The target is a PEP-CTERM sorting domain-containing protein from Rhodoferax.

Target sequence: MKLFRHLAALVCVGASFGAHAGNLLTNGSFESGLAGWTITGGGSDPVSVKNYGNSFYGETVLADSSVSLSPDAAGAKAIYFVDDVAYQTLTQTVTVATAGSYSVGFSTYAPANGWANAHDAAFSASIGGNTIFSSNISGMPITTWEAKSGLVNLTAGSHDISFTFTPTGAAGKDLVIDRVYLVAAPVPEPETYAMLLAGLGVLGWARRRQSKSV

Starting binder sequence: MAGAIRFYKKTIKEMLGKDSPYFKKAKKLFLEFNKKEEEVVGAEFEALAKEYYEKMLPLYKEAVKAYEKKKAQ

In silico complex, binder last:
């Protein structure tokens, strides 16, 4: 009985559709340093790339352990914000071909050494004028990676994704980010397809038992 | 060592200001270290950090001398 060859081929086609929902951002995991990203501000301490496992201020840069929705792996590098200036932004311009709903996000943690600094900092992320995250770093967990995500509606055309780091004084609290992503949001399946897929799953399971007894 | 590199750069800025030639040199060393550290991990990173610490320390000592001279005025 070779029925499962056709079902496996159908599943592979479905998986191929999933693979087409790649990251619209370039270098979202910073494995090529800051390529594709523009820094504004930062003065004598612009945002910089750090390798996981290396030390900064006697504290190890933690590997991203978050459950991220990014299609990109965490890799070996992250972006480290430290304060020596009052303001900086990190921006990439992305062009979307189709107006619609998009999933956007990033991973982040606050290092303990920077947390101990006397002054706070504000951190925000936006795309196309939509704020997707905003917090004071003092309100964030220390030494724990978290994934931040949201849904945004974007028109076709170019949009800026921007991170803004705003210390309230020197030395302000630090922040690390990784796995920045923008992906097309999944199209909900019609109720009929959901019922059909559930039915096929039951039939395929039952046929597996029959085929296995042979 | 990497934290000390940044610390000395910051201290030179606090002593002599952002327009000081001592700080401009310290900033160049720090940014050069940041760029190079992107490519190294572990023992290679520690060796790089030691190299840049050893470049920064004499600059810091000269900056301290300049600062003390300025205060004596």
């Amino acid at each position: 009985m070779k029925l499962f060859r056709h079902l496996a081929a159908l599943v592979c086609v479905g998986a191929s559709f999933g693979a087409h929902a790649g990251n619209l951002l370039t270098n979202g995991s910073f494995e090529s340093g800051l390529a594709g990203w523009t820094i504004t501000g930062g003065g004598s301490d612009p945002v910089s790339v750090k390798n996981y496992g290396n030390s900064f201020y006697g504290e190890t840069v933690l590997a991203d352990s978050s459950v991220s929705l990014s299609p990109d792996a965490a890799g070996a590098k992250a972006i480290y914000f430290v304060d020596d200036v009052a303001y900086q932004t990190l921006t990439q311009t992305v062009t979307v071909a189709t107006a619609g709903s998009y999933s956007v996000g990033f991973s982040t943690y606050a290092p303990a050494n920077g947390w101990a600094n006397a002054h706070d900092a504000a951190f925000s992320a936006s795309i196309g004028g939509n704020t997707i995250f905003s917090s004071n770093i003092s309100g964030m967990p220390i030494t724990t990676w978290e994934a931040k995500s949201g849904l945004v509606n974007l028109t076709a055309g170019s949009h800026d994704i921007s991170f803004t780091f705003t210390p309230t004084g020197a030395a302000g609290k630090d922040l690390v980010i990784d796995r920045v992503y923008l992906v097309a949001a999944p199209v909900p399946e019609p109720e009929t397809y959901a019922m059909l897929l559930a039915g096929l799953g039951v039939l395929g399971w039952a046929r597996r038992r029959q085929s296995k007894s042979v | 060592m990497a934290g000390a590199i940044r610390f000395y750069k910051k201290t030179i800025k606090e002593m002599l200001g952002k327009d000081s030639p001592y700080f401009k040199k310290a900033k160049k060393l720090f940014l050069e270290f940041n760029k190079k550290e992107e490519e190294v991990v572990g023992a290679e990173f520690e060796a790089l950090a030691k190299e840049y610490y050893e470049k920064m320390l004499p600059l810091y000592k000269e900056a301290v001398k300049a600062y003390e001279k300025k205060k004596a005025q």

Every structure and binding effect described here comes from computation, not from measurement.

The first design puts isoleucine in place of Arg6, in the binder's first helix. The arginine forms a salt bridge with target Asp45, hydrogen bonds to Tyr57 and the Asp83 backbone, and lies against Tyr57 and Val82. The predicted effect is strongly negative, and the starting binder remains the current lead. The variant cannot be placed reliably on the target, probably because a purely hydrocarbon side chain cannot satisfy these polar partners.

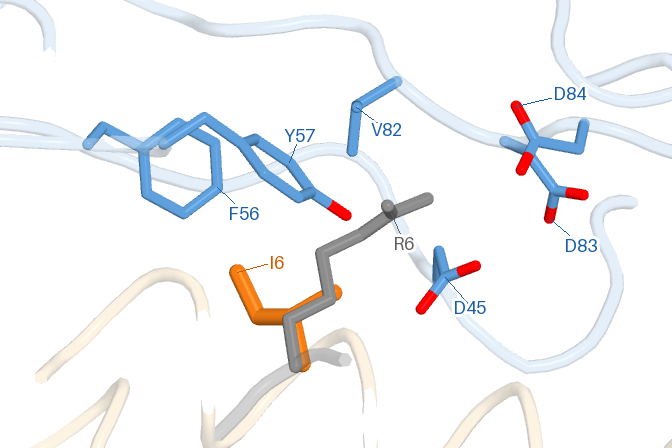
Isoleucine (orange) in place of binder Arg6 (gray), with target residues including Asp45, Tyr57, Val82 and Asp83 in blue. In every panel, a dashed line is a polar contact in that particular model; the text counts only contacts that most of the models share.

The next design combines glutamate in place of Lys27 and tyrosine in place of Phe30, both in the second helix, with histidine in place of Phe45 in the third. The old residues rest, respectively, on target Ser44, on Asp45, and on Asn54 and Ser55. The predicted effect is positive, making this the current lead. Glu27 stays against target Ser44, Tyr30 grazes Ser44 and Asp45, and His45 retains only Asn54. Elsewhere, binder Gly3 gains a backbone hydrogen bond to target Tyr57, and binder Val41 reaches target Asn54. These additions may help, but no single change can be credited.

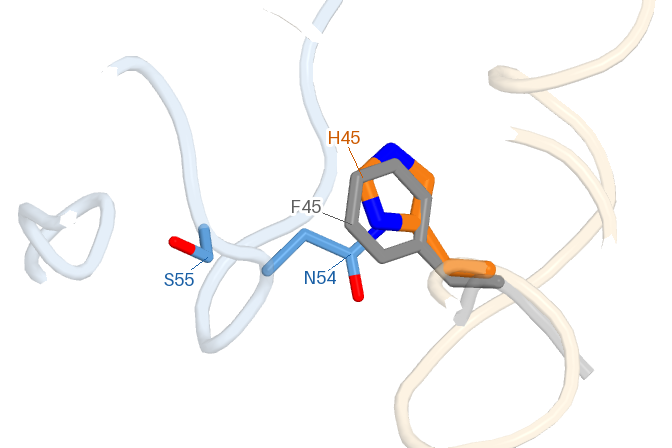
Histidine in place of binder Phe45, beside target Asn54 and Ser55.

In the third helix, asparagine in place of His45 comes with aspartate in place of Glu46. The histidine leans on target Asn54, while the glutamate has no lasting partner on the target. Here the predicted effect is negative, and neither change is kept. Asn45 still meets target Asn54 and Asp46 stays unengaged, but the hydrogen bond from binder Gly3 disappears. The local contacts do not explain the decline.

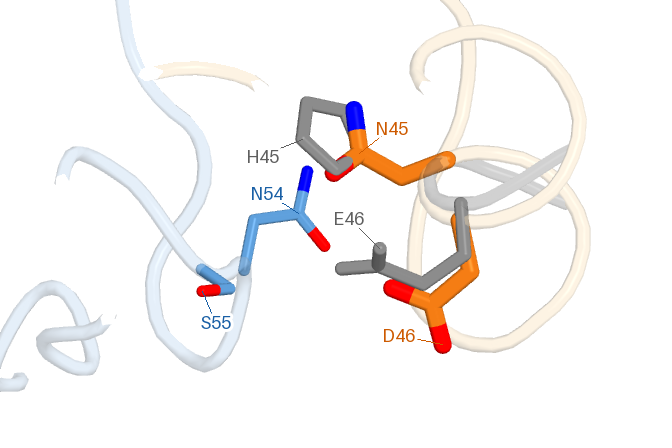
Asparagine in place of binder His45 and aspartate in place of Glu46, near target Asn54 and Ser55.

Near the end of the second helix, a design has aspartate in place of Glu37 and phenylalanine in place of Glu38. Glu37 lies along target Lys50 and forms a salt bridge with it, while Glu38 touches target Val49. Both bond through their backbones to target Asn51, and Glu38 also to Lys77. The pair has a strongly negative predicted effect and is dropped. The backbone bonds survive, and Phe38 spreads over target Ser32, Gly33, Val49 and Lys77. However, Asp37 loses target Lys50, and binder Gly3 and Val41 lose their recent gains. The shorter acid may fall short of the lysine, a loss that extra aromatic surface apparently does not repay.

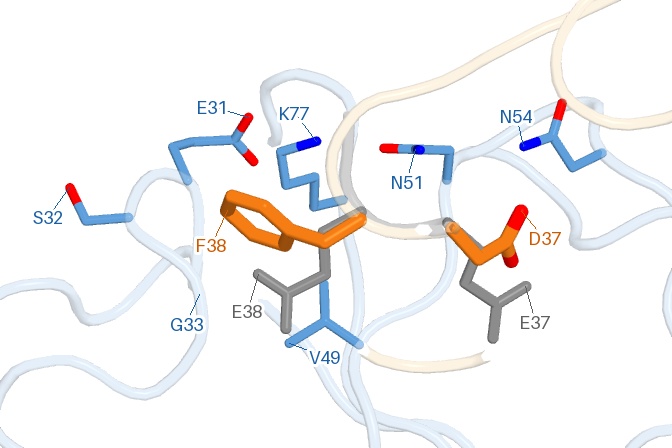
Aspartate in place of binder Glu37 and phenylalanine in place of Glu38, with target Ser32, Gly33, Val49, Asn51 and Lys77.

Tryptophan in place of Gly3 alters the first-helix residue whose backbone bonds to target Tyr57. The predicted effect is negative, so glycine stays. The indole ring settles against Tyr57, but the hydrogen bond is gone, suggesting that bulk here hinders the backbone's close approach.

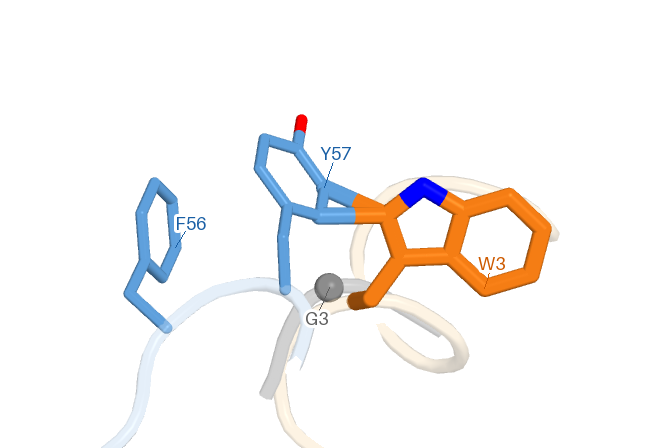
Tryptophan in place of binder Gly3, beside target Phe56 and Tyr57.

Where the second helix runs into a loop, a design carries lysine in place of Glu39 and isoleucine in place of Val40. Glu39 only brushes target Asn51, whereas the Val40 backbone bonds to target Asn51 and Asn54. With a strongly negative predicted effect, both changes are discarded. No dependable bound arrangement emerges. Either the charge reversal or the larger side chain could disturb this stretch of backbone.

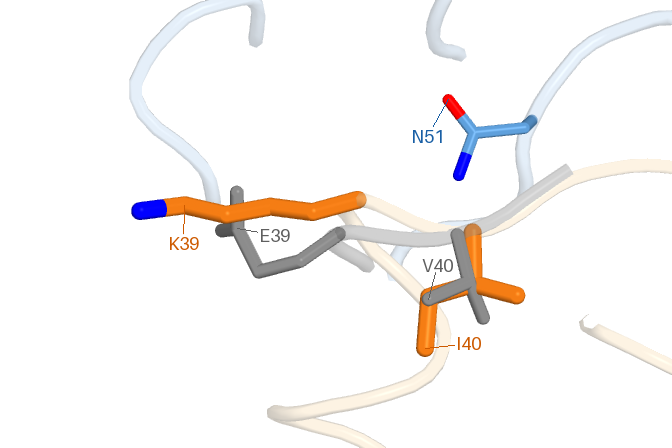
Lysine in place of binder Glu39 and isoleucine in place of Val40, near target Asn51.

Valine in place of Leu31 changes a second-helix side chain that sits against target Pro46. Its predicted effect is negative, and leucine is retained. Val31 makes no consistent target contact, and the binder's Gly3 bond is lost too. Valine is also hydrophobic, but it seems too short to reach the proline ring.

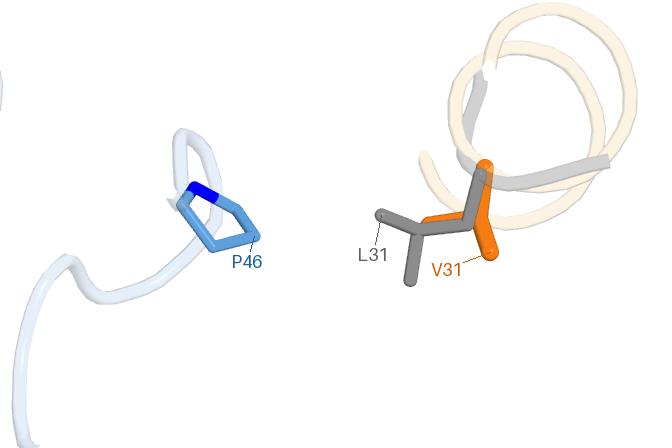
Valine in place of binder Leu31, with target Pro46.

Another design brings together histidine in place of Tyr30, tryptophan in place of Glu37 and serine in place of His45. In the current lead, these positions respectively graze target Ser44 and Asp45, pair with Lys50, and touch Asn54. The predicted effect is strongly negative, and none is carried forward. The binder's position on the target becomes uncertain. Removing the acid that pairs with target Lys50 is a plausible cause, though the other changes may contribute.

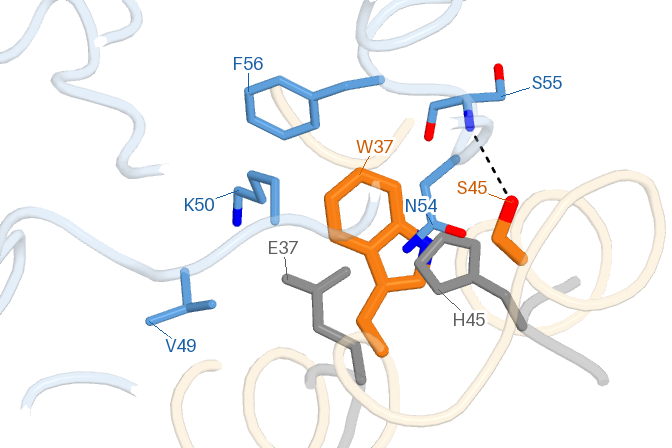
Tryptophan in place of binder Glu37 and serine in place of His45, near target Val49, Lys50, Asn54, Ser55 and Phe56.

Next come arginine in place of Lys10, in the first helix, and proline in place of Val41, in the loop. Lys10 contacts target Asp84, and Val41 lies against target Asn51 and Asn54. Their predicted effect is strongly negative, leaving the current lead unchanged. The modelled complex is too uncertain to read. Proline restricts the backbone and lacks an amide hydrogen, so it may distort the loop, but the arginine cannot be ruled out.

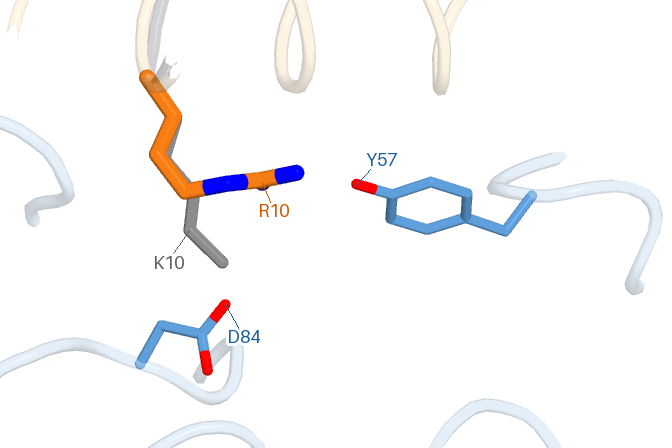
Arginine in place of binder Lys10, with the variant laid onto the earlier design's pose near target Tyr57 and Asp84.

Serine in place of Lys9 alters a first-helix residue that hydrogen bonds to the backbone and side chain of target Ser44 and forms a salt bridge with Asp45. This change alone has a strongly negative predicted effect, so lysine stays. No reliable binding mode is found. Serine probably lacks both the reach and the charge to hold this target loop.

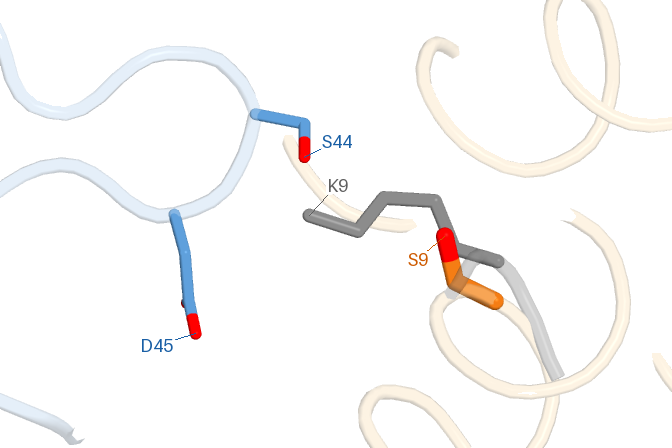
Serine in place of binder Lys9, beside target Ser44 and Asp45.

The following design has lysine in place of Gly3, histidine in place of Asn34 and threonine in place of Val40. The Gly3 backbone bonds to target Tyr57 and the Val40 backbone to target Asn51 and Asn54, while Asn34, in the second helix, skims target Ser48 and Lys50. The predicted effect is strongly negative, and all three are set aside. Without a trustworthy placement on the target, the contacts cannot show which change is responsible.

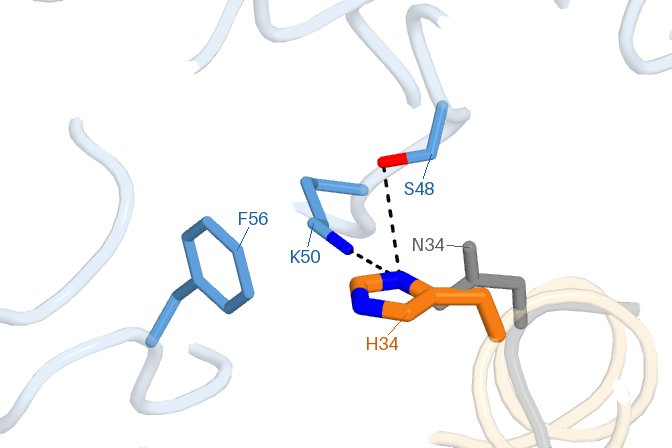
Histidine in place of binder Asn34, near target Ser48, Lys50 and Phe56.

Isoleucine in place of Tyr30 replaces a ring that lightly touches target Ser44 and Asp45. The predicted effect is strongly negative, and tyrosine remains. Ile30 grazes only Asp45. Meanwhile, binder Arg6 leaves target Val82 and Asp83 for Phe56, coming close to the like-charged Lys50. Position 30 may therefore help organize neighbouring interactions despite making little direct contact.

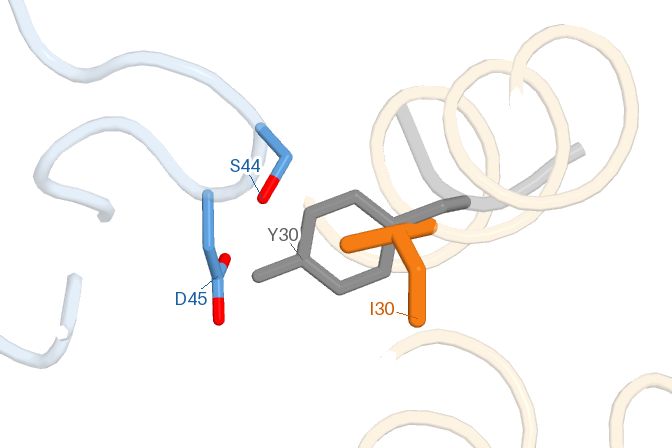
Isoleucine in place of binder Tyr30, beside target Ser44 and Asp45.

Phenylalanine in place of His45 restores the starting residue where histidine touches only target Asn54. The predicted effect is positive, and this design becomes the current lead. Phe45 covers target Asn54 and Ser55 again, although binder Arg6 loses its bond to the target's Asp83 backbone. The larger, less polar ring seems to fit this surface better. The earlier gain thus probably came from Glu27, Tyr30 or both, in spite of the histidine.

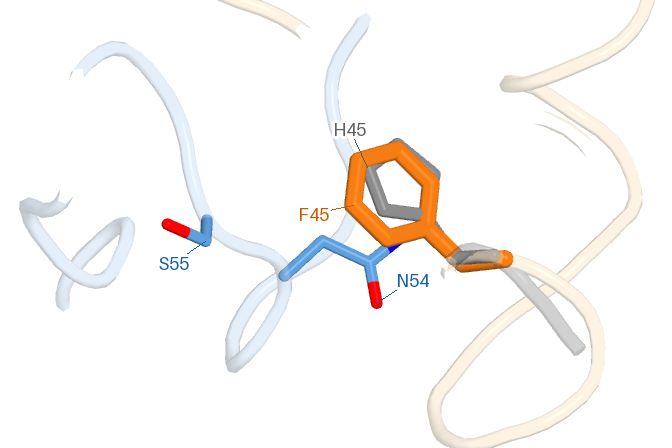
Phenylalanine in place of binder His45, with target Asn54 and Ser55.

Back in the first helix, histidine in place of Arg6 is paired with leucine in place of Phe7. Arg6 now forms salt bridges with target Asp45 and Asp84, hydrogen bonds to Tyr57, and rests on Tyr57 and Val82. Phe7 just reaches target Tyr57. Together they have a positive predicted effect, and both enter the current lead. His6 hydrogen bonds to target Asp45 and Tyr57 and nestles against Phe56 and Tyr57. Leu7 also lies against that tyrosine and bonds to it through its backbone. A closer fit around these target rings appears to outweigh the lost salt bridges.

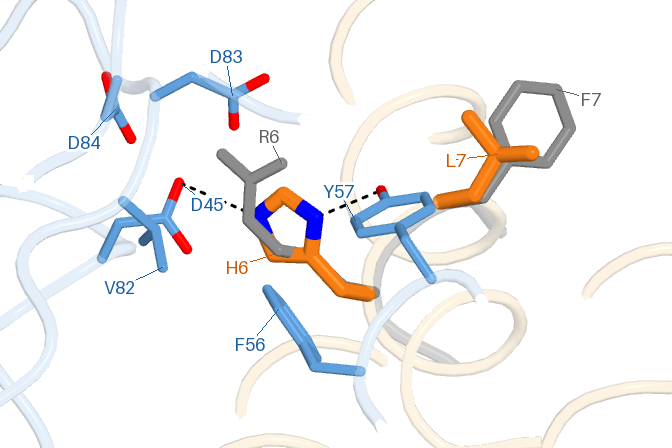
Histidine in place of binder Arg6 and leucine in place of Phe7, with target Asp45, Phe56, Tyr57, Val82 and Asp84.

A design then combines arginine in place of His6, tyrosine in place of Phe23 and glutamine in place of Val41. His6 engages target Asp45, Phe56 and Tyr57; Phe23, in the second helix, touches target Ser44; and Val41 meets target Asn51. The predicted effect is strongly negative, so the current lead stands. Arg6 pairs with target Asp45 and Asp84, Tyr23 bonds to target Ser44, and Gln41 bonds to the target's Tyr52 backbone. Yet binder Gly3 and Leu7 both let go of target Tyr57. The new polar contacts, which must compete with water, may be worth less than that grip.

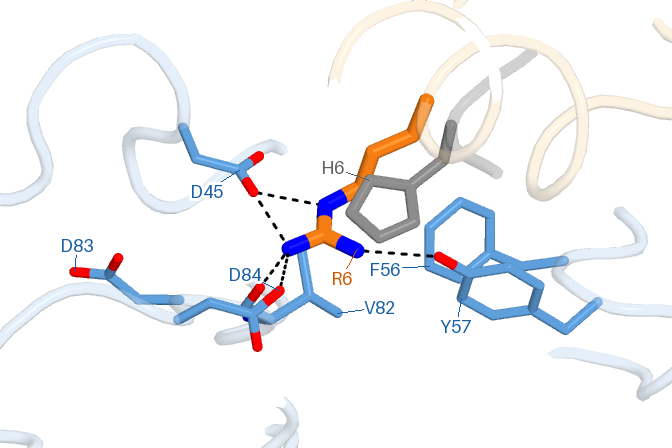
Arginine in place of binder His6, among target Asp45, Phe56, Tyr57, Val82 and Asp84.

Changes across all three helices give aspartate in place of Leu7, phenylalanine in place of Tyr30 and isoleucine in place of Val64. Leu7 holds target Tyr57, Tyr30 now hydrogen bonds to target Asp45, and Val64 has no regular target contact. The combination's predicted effect is strongly negative, and it is not kept. Asp7 still touches Tyr57 but bonds through its side chain instead of its backbone, Phe30 merely brushes target Ser44 and Asp45, and Ile64 stays unengaged. Losing the tyrosine hydroxyl and adding an acid beside the target's aromatic ring are both plausible costs.

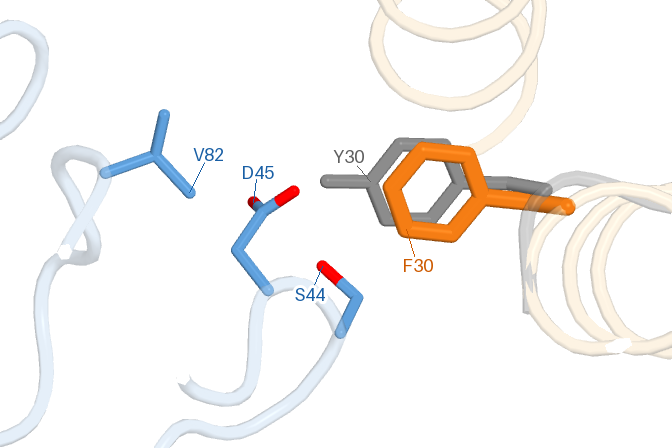
Phenylalanine in place of binder Tyr30, near target Ser44, Asp45 and Val82.

Arginine in place of His6 is also tried alone, replacing the ring that engages target Asp45, Phe56 and Tyr57. The predicted effect is negative, and histidine stays. Arg6 forms salt bridges with target Asp45, Asp83 and Asp84 and still bonds to Tyr57, but it leaves Phe56, and binder Gly3 and Leu7 again lose target Tyr57. With Leu7 present, the compact histidine probably lets the helix sit closer to that tyrosine.

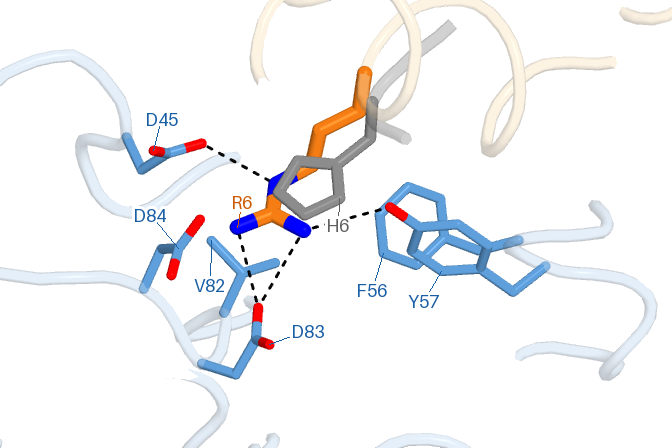
Arginine in place of binder His6, with target Asp45, Phe56, Tyr57, Asp83 and Asp84.

The best design overall has histidine in place of Arg6, leucine in place of Phe7, glutamate in place of Lys27 and tyrosine in place of Phe30. Relative to the start, the predicted effect is strongly positive, and the interface is modelled with confidence.

Final binder sequence: MAGAIHLYKKTIKEMLGKDSPYFKKAEKLYLEFNKKEEEVVGAEFEALAKEYYEKMLPLYKEAVKAYEKKKAQ

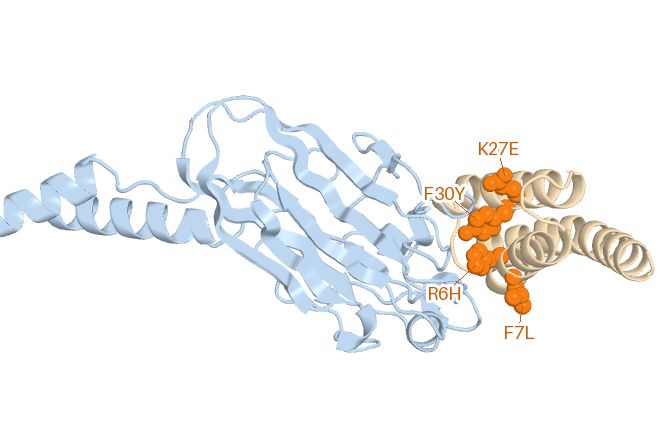
The final complex, with the target in pale blue, the binder in pale orange and the side chains that differ from the start as orange spheres.

The predictions favor a binder whose first helix fits closely around target Tyr57, with glycine at position 3, a compact hydrogen-bonding ring at 6 and leucine at 7, although leucine's own share is not isolated. For the target loop from Ser44 to Pro46, they favor a long positive side chain at binder position 9, tyrosine at 30 and a hydrophobic residue with leucine's reach at 31. Binder Phe23 and Glu27 also rest on target Ser44, and binder Lys13 pairs with target Asp84.

Along the target stretch from Val49 to Ser55, the favored design has glutamate at binder position 37 to reach target Lys50, and phenylalanine at 45 to cover target Asn54 and Ser55. Backbone hydrogen bonds from binder positions 37, 38, 40 and 42 suggest preserving the shape of that helix end and loop, though changes there were tried only in combination.

The predictions argue against bulk at binder position 3, isoleucine at 6 or 30, and shorter side chains at 9, 31 and probably 37. They also disfavor extra salt bridges that come at the expense of the fit around target Tyr57.